Researcher: The target is a NUDIX domain-containing protein, or possibly one domain of it, and the binder is a helical minibinder.

Target sequence: MDKIHFIARAYIRDEDYILIADTGTHLFLPGGHVKYKESMHSALLRELREEMMVTDLKIGNFIGVVENIWGNSGNPFHEFCAVFQVASNNFLKSREIKSKEAHLKFYWTKFNQLEKLGFLPKGIYSLLKQYEKISQPSFLSLI

Starting binder: SREERRKKVENFINLIERMKDVLEELIESPEASKEEIETHGKMLRDRLERFDDFIETLSLDEYDEFVPEKYR

Predicted starting complex, target first:
Amino acid sequence: MDKIHFIARAYIRDEDYILIADTGTHLFLPGGHVKYKESMHSALLRELREEMMVTDLKIGNFIGVVENIWGNSGNPFHEFCAVFQVASNNFLKSREIKSKEAHLKFYWTKFNQLEKLGFLPKGIYSLLKQYEKISQPSFLSLI
Amino acid sequence: SREERRKKVENFINLIERMKDVLEELIESPEASKEEIETHGKMLRDRLERFDDFIETLSLDEYDEFVPEKYR
Repeated sequence: MDKIHFIARAYIRDEDYILIADTGTHLFLPGGHVKYKESMHSALLRELREEMMVTDLKIGNFIGVVENIWGNSGNPFHEFCAVFQVASNNFLKSREIKSKEAHLKFYWTKFNQLEKLGFLPKGIYSLLKQYEKISQPSFLSLI
Repeated sequence: SREERRKKVENFINLIERMKDVLEELIESPEASKEEIETHGKMLRDRLERFDDFIETLSLDEYDEFVPEKYR
């Protein structure tokens, strides 16, 4: 069955550092799928609480939307991704964010390294850079 | 499926190579901090460990076909 995956992702910064999620094969912003009858904000908070050892999460500004199709040709992944700022007193580049899920790890890395690391989808880096320049949400289609 | 496992090997290798490139650039940079280098070192080591774990799940035929000699 063909479907569109609705994803909420967190833009988490400490100065020039950004928090990224690592599944072993892919690097992406923390977050995950939005469930039926669930708001983007509720989904993002739920996903982050399930994934990381942080309890004082606060959703901030809306950064924008990326739409994309990626993955292998036999089973493409069609996604609609909304990105939000997320804050916590525990989001400090000196502090490791422990994962609650064995296959998932979190790292603080320099924001300017995202493109070289092959961060997915590639367009998220462009979306984030634009927000840093103009402080306004934008829509990015990679389809 | 067999094709999914092939692609996963490719994804691991691609990410390993990008992380190596970033780490090498950081080590050579006078402006890179110790913490930055340590973080990327940890990322690369974790990647290599996960790659090793994954290729151990492959059949002998899959291993011989999917895993380049360089990574054995």

Where do they meet?

Modeller: The binder's first helix lies against the target's Gly24–Leu27 loop and its helical Lys116 and Leu117. The second faces strands carrying the target's Asp22, Lys105, Tyr107 and Lys110. All structures and shifts in binding here are computed, and none is confirmed by measurement.

Researcher: Take the binder with glutamine in place of Glu36 and asparagine in place of Met43. Glu36 forms a salt bridge with the target's Lys110, and Met43 rests on its Tyr107 and Leu117.

Modeller: Predicted affinity decreases, and no reliable pose emerges. Losing either the charge pair or the hydrophobic contact could be responsible.

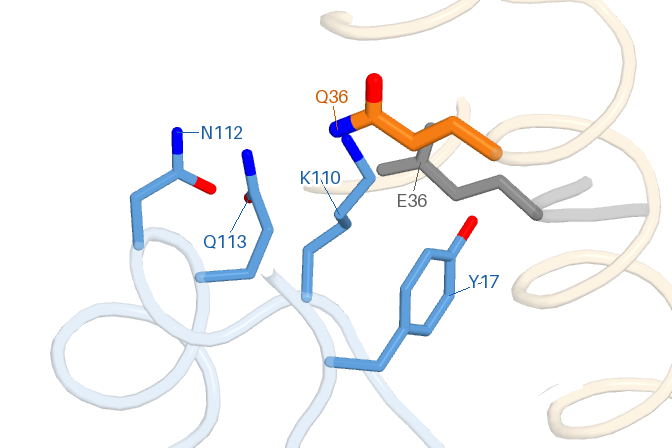
Glutamine in place of Glu36 near the target's Lys110, with the old side chain gray, the new one orange and target residues blue. Dashes in these pictures mark polar contacts in a single prediction; the discussion ignores those that don't recur across predictions.

Researcher: What about methionine in place of Leu15, which sits against the target's Thr25 and Leu27?

Modeller: Computed binding goes down, with the binder's placement uncertain. Leucine's branched shape may fit this loop better than a flexible chain.

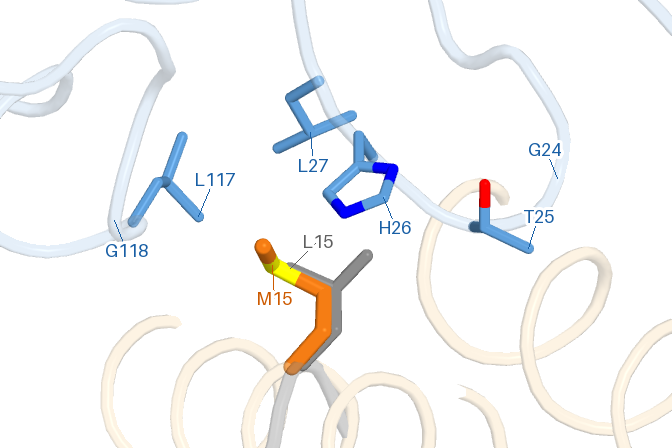
Methionine in place of Leu15, beside the target's Thr25 and Leu27.

Researcher: And lysine in place of Arg18, with leucine in place of Met43? Arg18 touches the target's Leu117 and Gly118, hydrogen-bonding to the Leu117 backbone; Met43 meets Tyr107 and Leu117.

Modeller: The modelled interaction gets stronger, making this the current lead. Lys18 keeps the packing without the hydrogen bond, and Leu43 touches only Tyr107. The binder's Val22 and His40 now reach the target's Gln113 and Lys110, so it may sit more snugly.

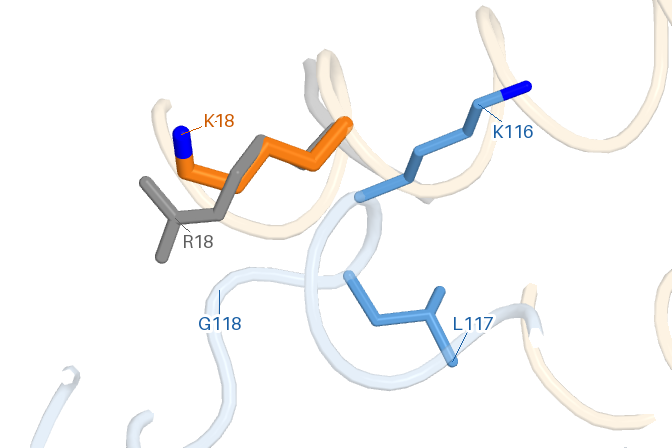
Lysine in place of Arg18, by the target's Leu117 and Gly118.

Researcher: Suppose arginine returns in place of Lys18, against the target's Leu117 and Gly118.

Modeller: That is predicted to be damaging. Arginine touches the same residues but regains no hydrogen bond, and the binder's His40 leaves Lys110. Alongside Leu43, the slimmer lysine seems to fit better.

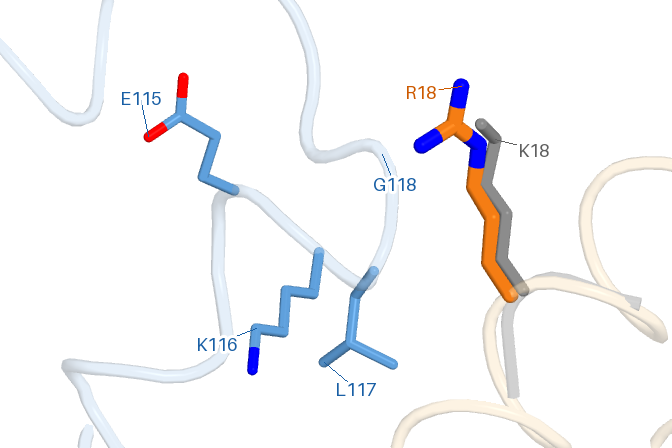
Arginine in place of Lys18, by the target's Leu117 and Gly118.

Researcher: Consider tyrosine in place of Glu36, arginine in place of Leu43, threonine in place of Arg47 and histidine in place of Arg50. Glu36 pairs with the target's Lys110, Leu43 touches Tyr107, and both arginines pair with Asp22.

Modeller: Predicted affinity decreases sharply, leaving no credible pose. Removing salt bridges while putting charge on a hydrophobic patch probably explains it.

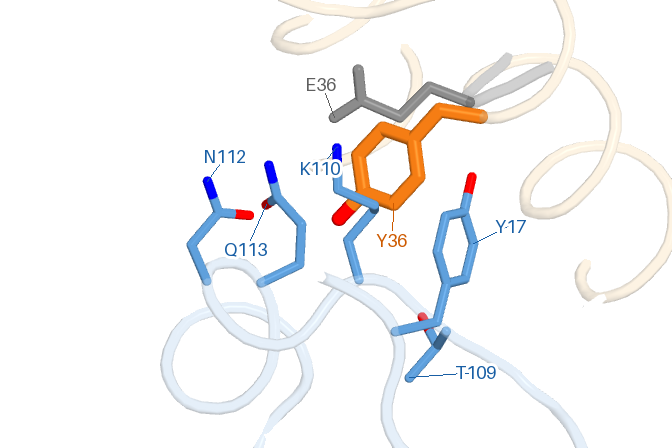
Tyrosine in place of Glu36, overlaid on the earlier pose near the target's Lys110.

Researcher: How does methionine in place of Leu43, on the target's Tyr107, do alone?

Modeller: Computed binding goes down. Methionine still meets Tyr107, but the binder's Val22, His40 and Asp46 lose contacts, and its Lys42 nears the like-charged target Lys105. Lys18 and Leu43 appear to work as a pair.

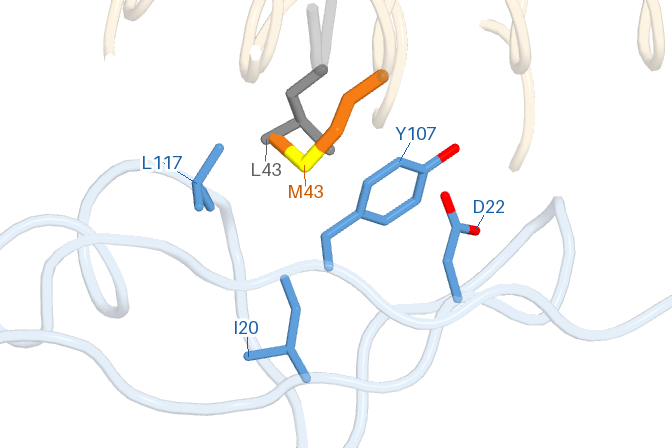
Methionine in place of Leu43, near the target's Tyr107 and Leu117.

Researcher: And isoleucine in place of Lys18, which spans the target's Leu117 and Gly118?

Modeller: The modelled interaction gets weaker. Isoleucine reaches only Leu117, and the binder's Val22 slips off Gln113 and Leu117. Reach may matter more here than hydrophobicity.

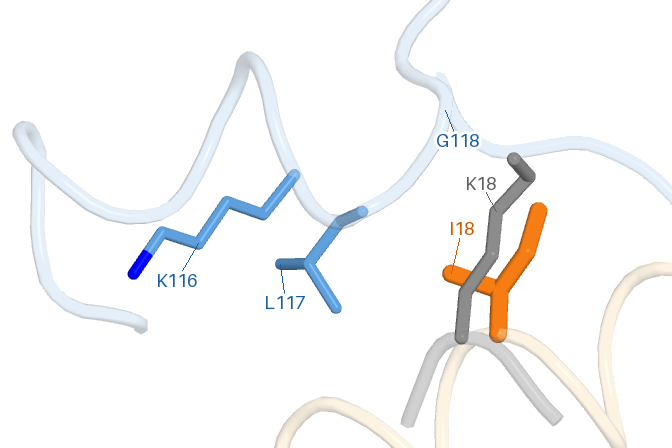
Isoleucine in place of Lys18, by the target's Leu117 and Gly118.

Researcher: Now threonine in place of Asn11 and methionine in place of Glu35. Asn11 touches the target's Thr25; Glu35 touches Tyr17 and pairs with Lys93.

Modeller: Together they are predicted to be very damaging. Thr11 shifts to His26, Met35 keeps its neighbours without the salt bridge, and the binder's Leu15 leaves Thr25. Either change could be the cause.

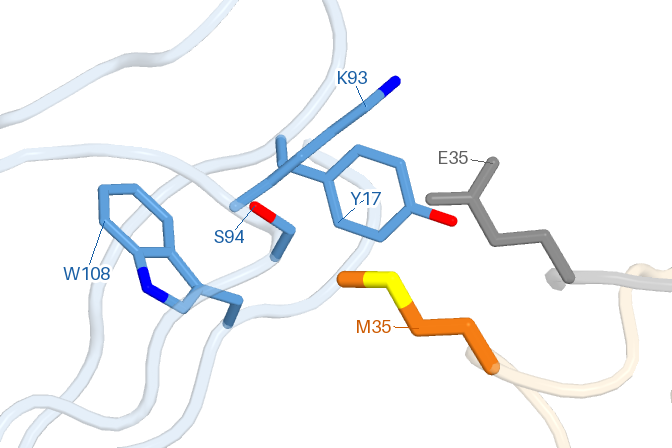
Methionine in place of Glu35, near the target's Tyr17 and Lys93.

Researcher: What of aspartate in place of Asn11, beside the target's Thr25?

Modeller: Predicted affinity increases, and this becomes the current lead, retaining Lys18 and Leu43. Asp11 touches both Thr25 and His26. It keeps asparagine's size, and its negative charge may suit the histidine.

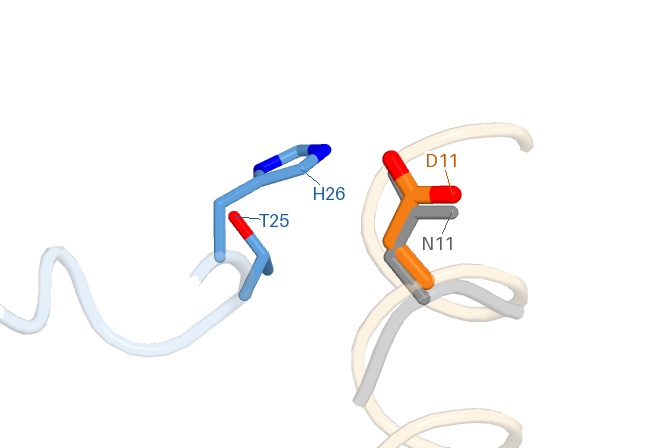
Aspartate in place of Asn11, beside the target's Thr25 and His26.

Researcher: Take methionine in place of Leu15, valine in place of Glu25, isoleucine in place of Leu26 and histidine in place of Glu36. On the target, these positions respectively touch Thr25 and Leu27, pair with Lys116, graze Gln113 and touch Lys110.

Modeller: Computed binding goes down steeply, without a dependable pose. Met15 was already unfavourable alone, and removing acids that face lysines likely adds to the cost.

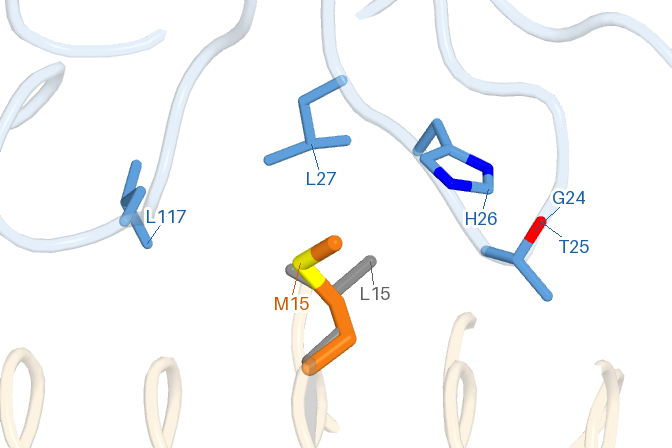
Methionine in place of Leu15, overlaid on the earlier pose by the target's Thr25 and Leu27.

Researcher: With Asp11 present, Leu43 touches the target's Tyr107 and Leu117. What does methionine in place of Leu43 do?

Modeller: The modelled interaction gets weaker. Met43 misses Leu117. The binder's Asp46 trades its hydrogen bond to Tyr107 for a salt bridge with Lys105, but approaches the target's Asp22, which may repel it.

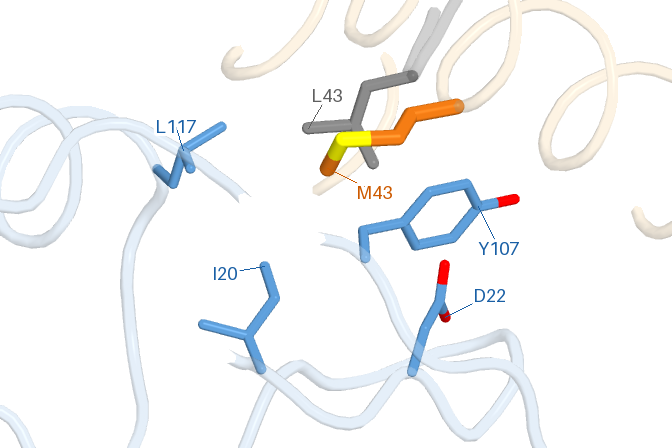
Methionine in place of Leu43, near the target's Asp22, Tyr107 and Leu117.

Researcher: And methionine in place of Glu35, paired with the target's Lys93, plus phenylalanine in place of Leu43, on Tyr107 and Leu117?

Modeller: There is a large decrease in predicted affinity. Met35 has no lasting contact, while Phe43 meets Ile20, Leu27 and Tyr107 but not Leu117. The ring may be too bulky, though the lost salt bridge could also matter.

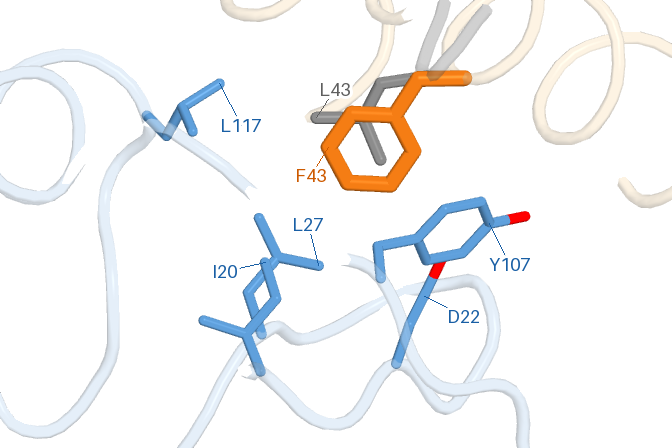
Phenylalanine in place of Leu43, among the target's Ile20, Leu27 and Tyr107.

Researcher: Suppose we have arginine in place of Lys18 and methionine in place of Leu43, both now touching the target's Leu117.

Modeller: Computed binding goes down. Arg18 regains its backbone hydrogen bond, but Met43 misses Leu117, and the binder's His40 and Asp46 lose packing on Lys110 and Tyr107. Those losses seem to outweigh the bond.

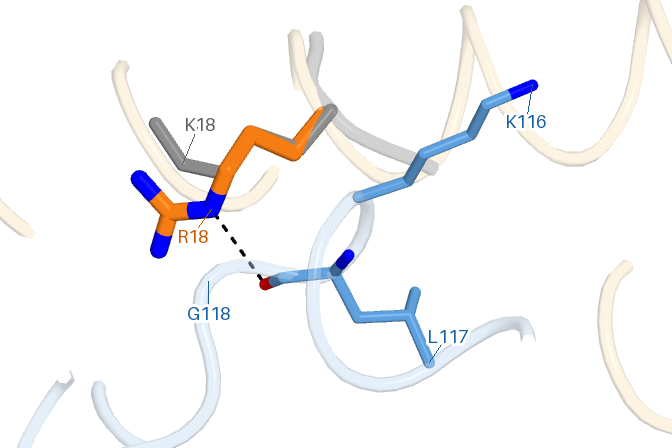
Arginine in place of Lys18, by the target's Leu117 and Gly118.

Researcher: What about methionine in place of Leu43, on the target's Tyr107 and Leu117, with glutamate in place of Asp61, which has no stable contact?

Modeller: This design is predicted to be damaging. Glu61, on the third helix, also makes no stable contact. The interface shifts as it does with Met43 alone, suggesting methionine is responsible.

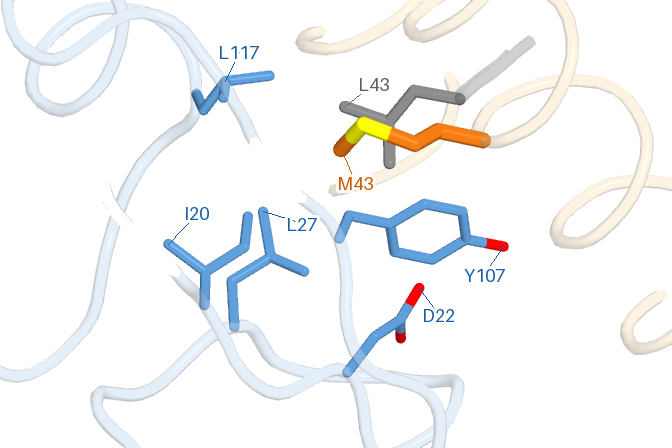
Methionine in place of Leu43, near the target's Tyr107 and Leu117.

Researcher: Consider arginine in place of Lys42 and asparagine in place of Arg47. Lys42 has no regular partner; Arg47 pairs with the target's Asp22 and hydrogen-bonds to the Gly24 backbone.

Modeller: The modelled interaction gets much weaker, and no trustworthy pose remains. Losing Arg47's bonds may contribute, but the two changes cannot be separated.

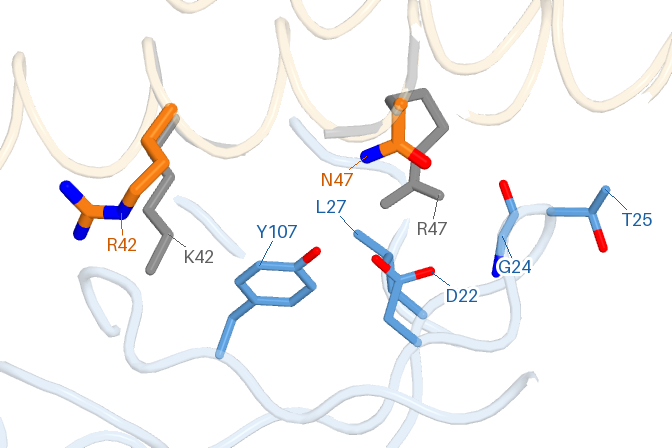
Asparagine in place of Arg47 and arginine in place of Lys42, overlaid on the earlier pose near the target's Asp22, Gly24 and Tyr107.

Researcher: Now arginine in place of Lys18, alanine in place of Gly41, methionine in place of Leu43 and asparagine in place of Arg47. Lys18 and Leu43 touch the target's Leu117, Gly41 has no steady partner, and Arg47 holds Asp22 and Gly24.

Modeller: The combination is predicted to be advantageous and becomes the current lead. Asn47 hydrogen-bonds to Asp22, Arg18 bonds to the Leu117 backbone, and Met43 reaches both Tyr107 and Leu117. Ala41 makes no steady contact but may stabilise the helix. Since Arg18 with Met43 fell short before, the gain seems to need Ala41, Asn47 or both. Asparagine at 47 evidently can work in the right company.

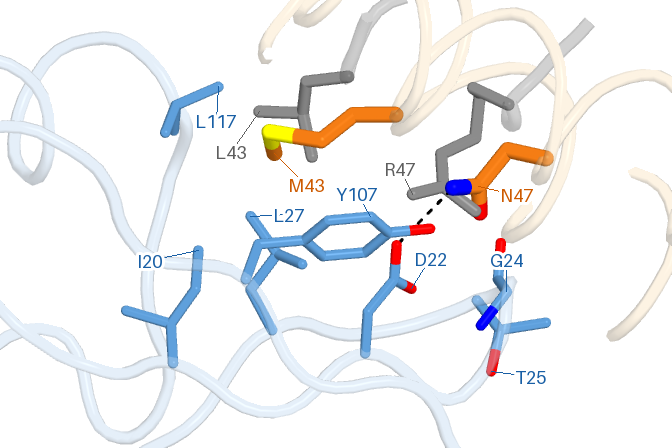
Asparagine in place of Arg47 and methionine in place of Leu43, near the target's Asp22, Tyr107 and Leu117.

Researcher: Take glutamate in place of Lys8, alanine in place of Leu15, lysine in place of Glu36 and tyrosine in place of Arg50. Lys8 and Leu15 touch the target's Thr25 loop, and Glu36 pairs with Lys110. Arg50 pairs with Asp22 and bonds to the backbones of Asp22, Thr23 and His103.

Modeller: Predicted affinity decreases greatly, with no convincing pose. Plausibly, alanine leaves a gap, Lys36 repels Lys110, and tyrosine cannot reproduce arginine's bonding.

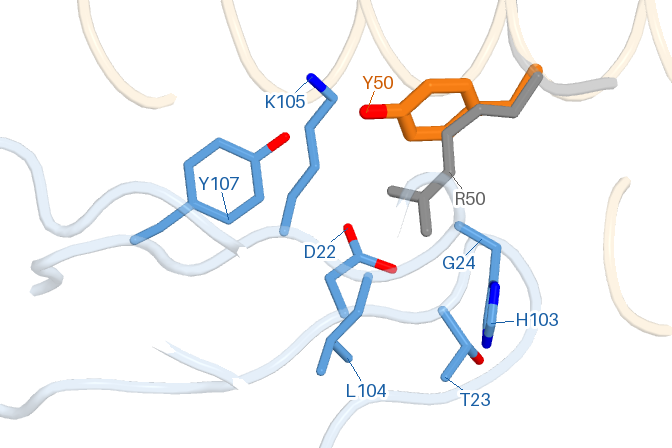
Tyrosine in place of Arg50, overlaid on the earlier pose by the target's Asp22, Thr23 and His103.

Researcher: And glutamate in place of Lys7, valine in place of Leu15, lysine in place of Glu35 and glutamine in place of Glu36? Lys7 touches the target's Asn72, Leu15 covers Thr25 through Leu27, Glu35 now lacks a steady partner, and Glu36 pairs with Lys110.

Modeller: Computed binding goes down. Glu7 hydrogen-bonds to Asn72 and Lys35 to the Lys93 backbone, but Val15 reaches only Thr25 and Gln36 loses the salt bridge. The new bonds apparently fail to compensate.

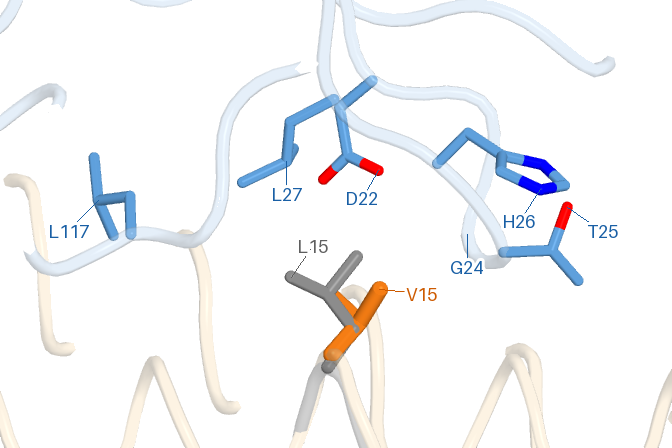
Valine in place of Leu15, beside the target's Thr25, His26 and Leu27.

Researcher: What about glutamine in place of Met19, which brushes the target's Asp22, Leu27 and Leu117, and lysine in place of Glu56, which has no lasting contact?

Modeller: The modelled interaction gets weaker. Gln19 hydrogen-bonds to Asp22 and Lys56 finds no partner, while the binder's Met43 loses Leu117. A polar group may unsettle this hydrophobic patch, though neither change is isolated.

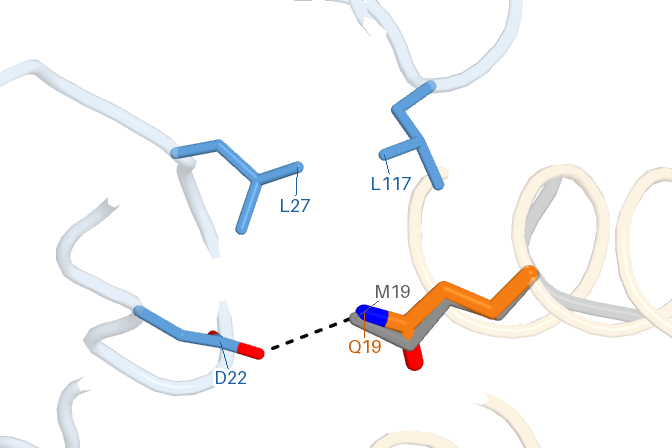
Glutamine in place of Met19, near the target's Asp22, Leu27 and Leu117.

Researcher: Which design is best overall?

Modeller: The current lead, which differs from the start by Asp11, Ala41 and Asn47. Its predicted affinity is far higher, and its interface is modelled with confidence.

Final binder: SREERRKKVEDFINLIERMKDVLEELIESPEASKEEIETHAKMLRDNLERFDDFIETLSLDEYDEFVPEKYR

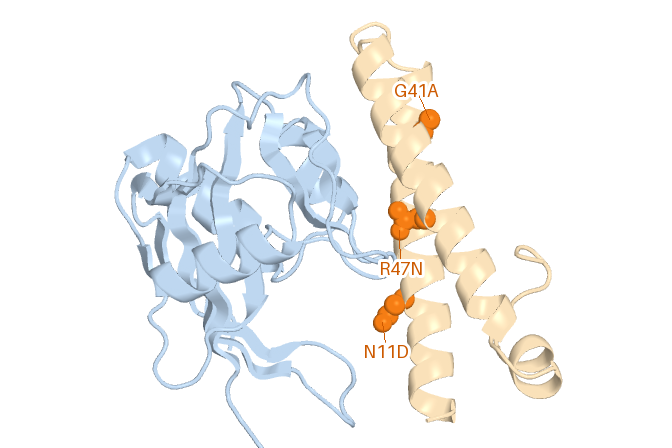
The final complex, with the target pale blue, the binder pale orange and side chains that differ from the start as orange spheres.

Researcher: So what does this target want from a binder?

Modeller: On the first helix, the predictions favour aspartate at 11 and leucine at 15 against the target's Thr25 loop, and a long basic side chain at 18 over Leu117 and Gly118. On the second, they favour a medium-sized hydrophobic residue at 43 on Tyr107 and Leu117. The choices are coupled: Lys18 with Leu43 does well beside Arg47, while Arg18 with Met43 does best with Ala41 and Asn47.

They also favour keeping Glu25 and Glu36 opposite the target's Lys116 and Lys110, and Arg50 at its Asp22, though those positions change only in groups. The things to avoid are methionine or smaller residues at 15, isoleucine at 18 and, less certainly, polar or bulky groups in the hydrophobic patch around the binder's 19 and 43.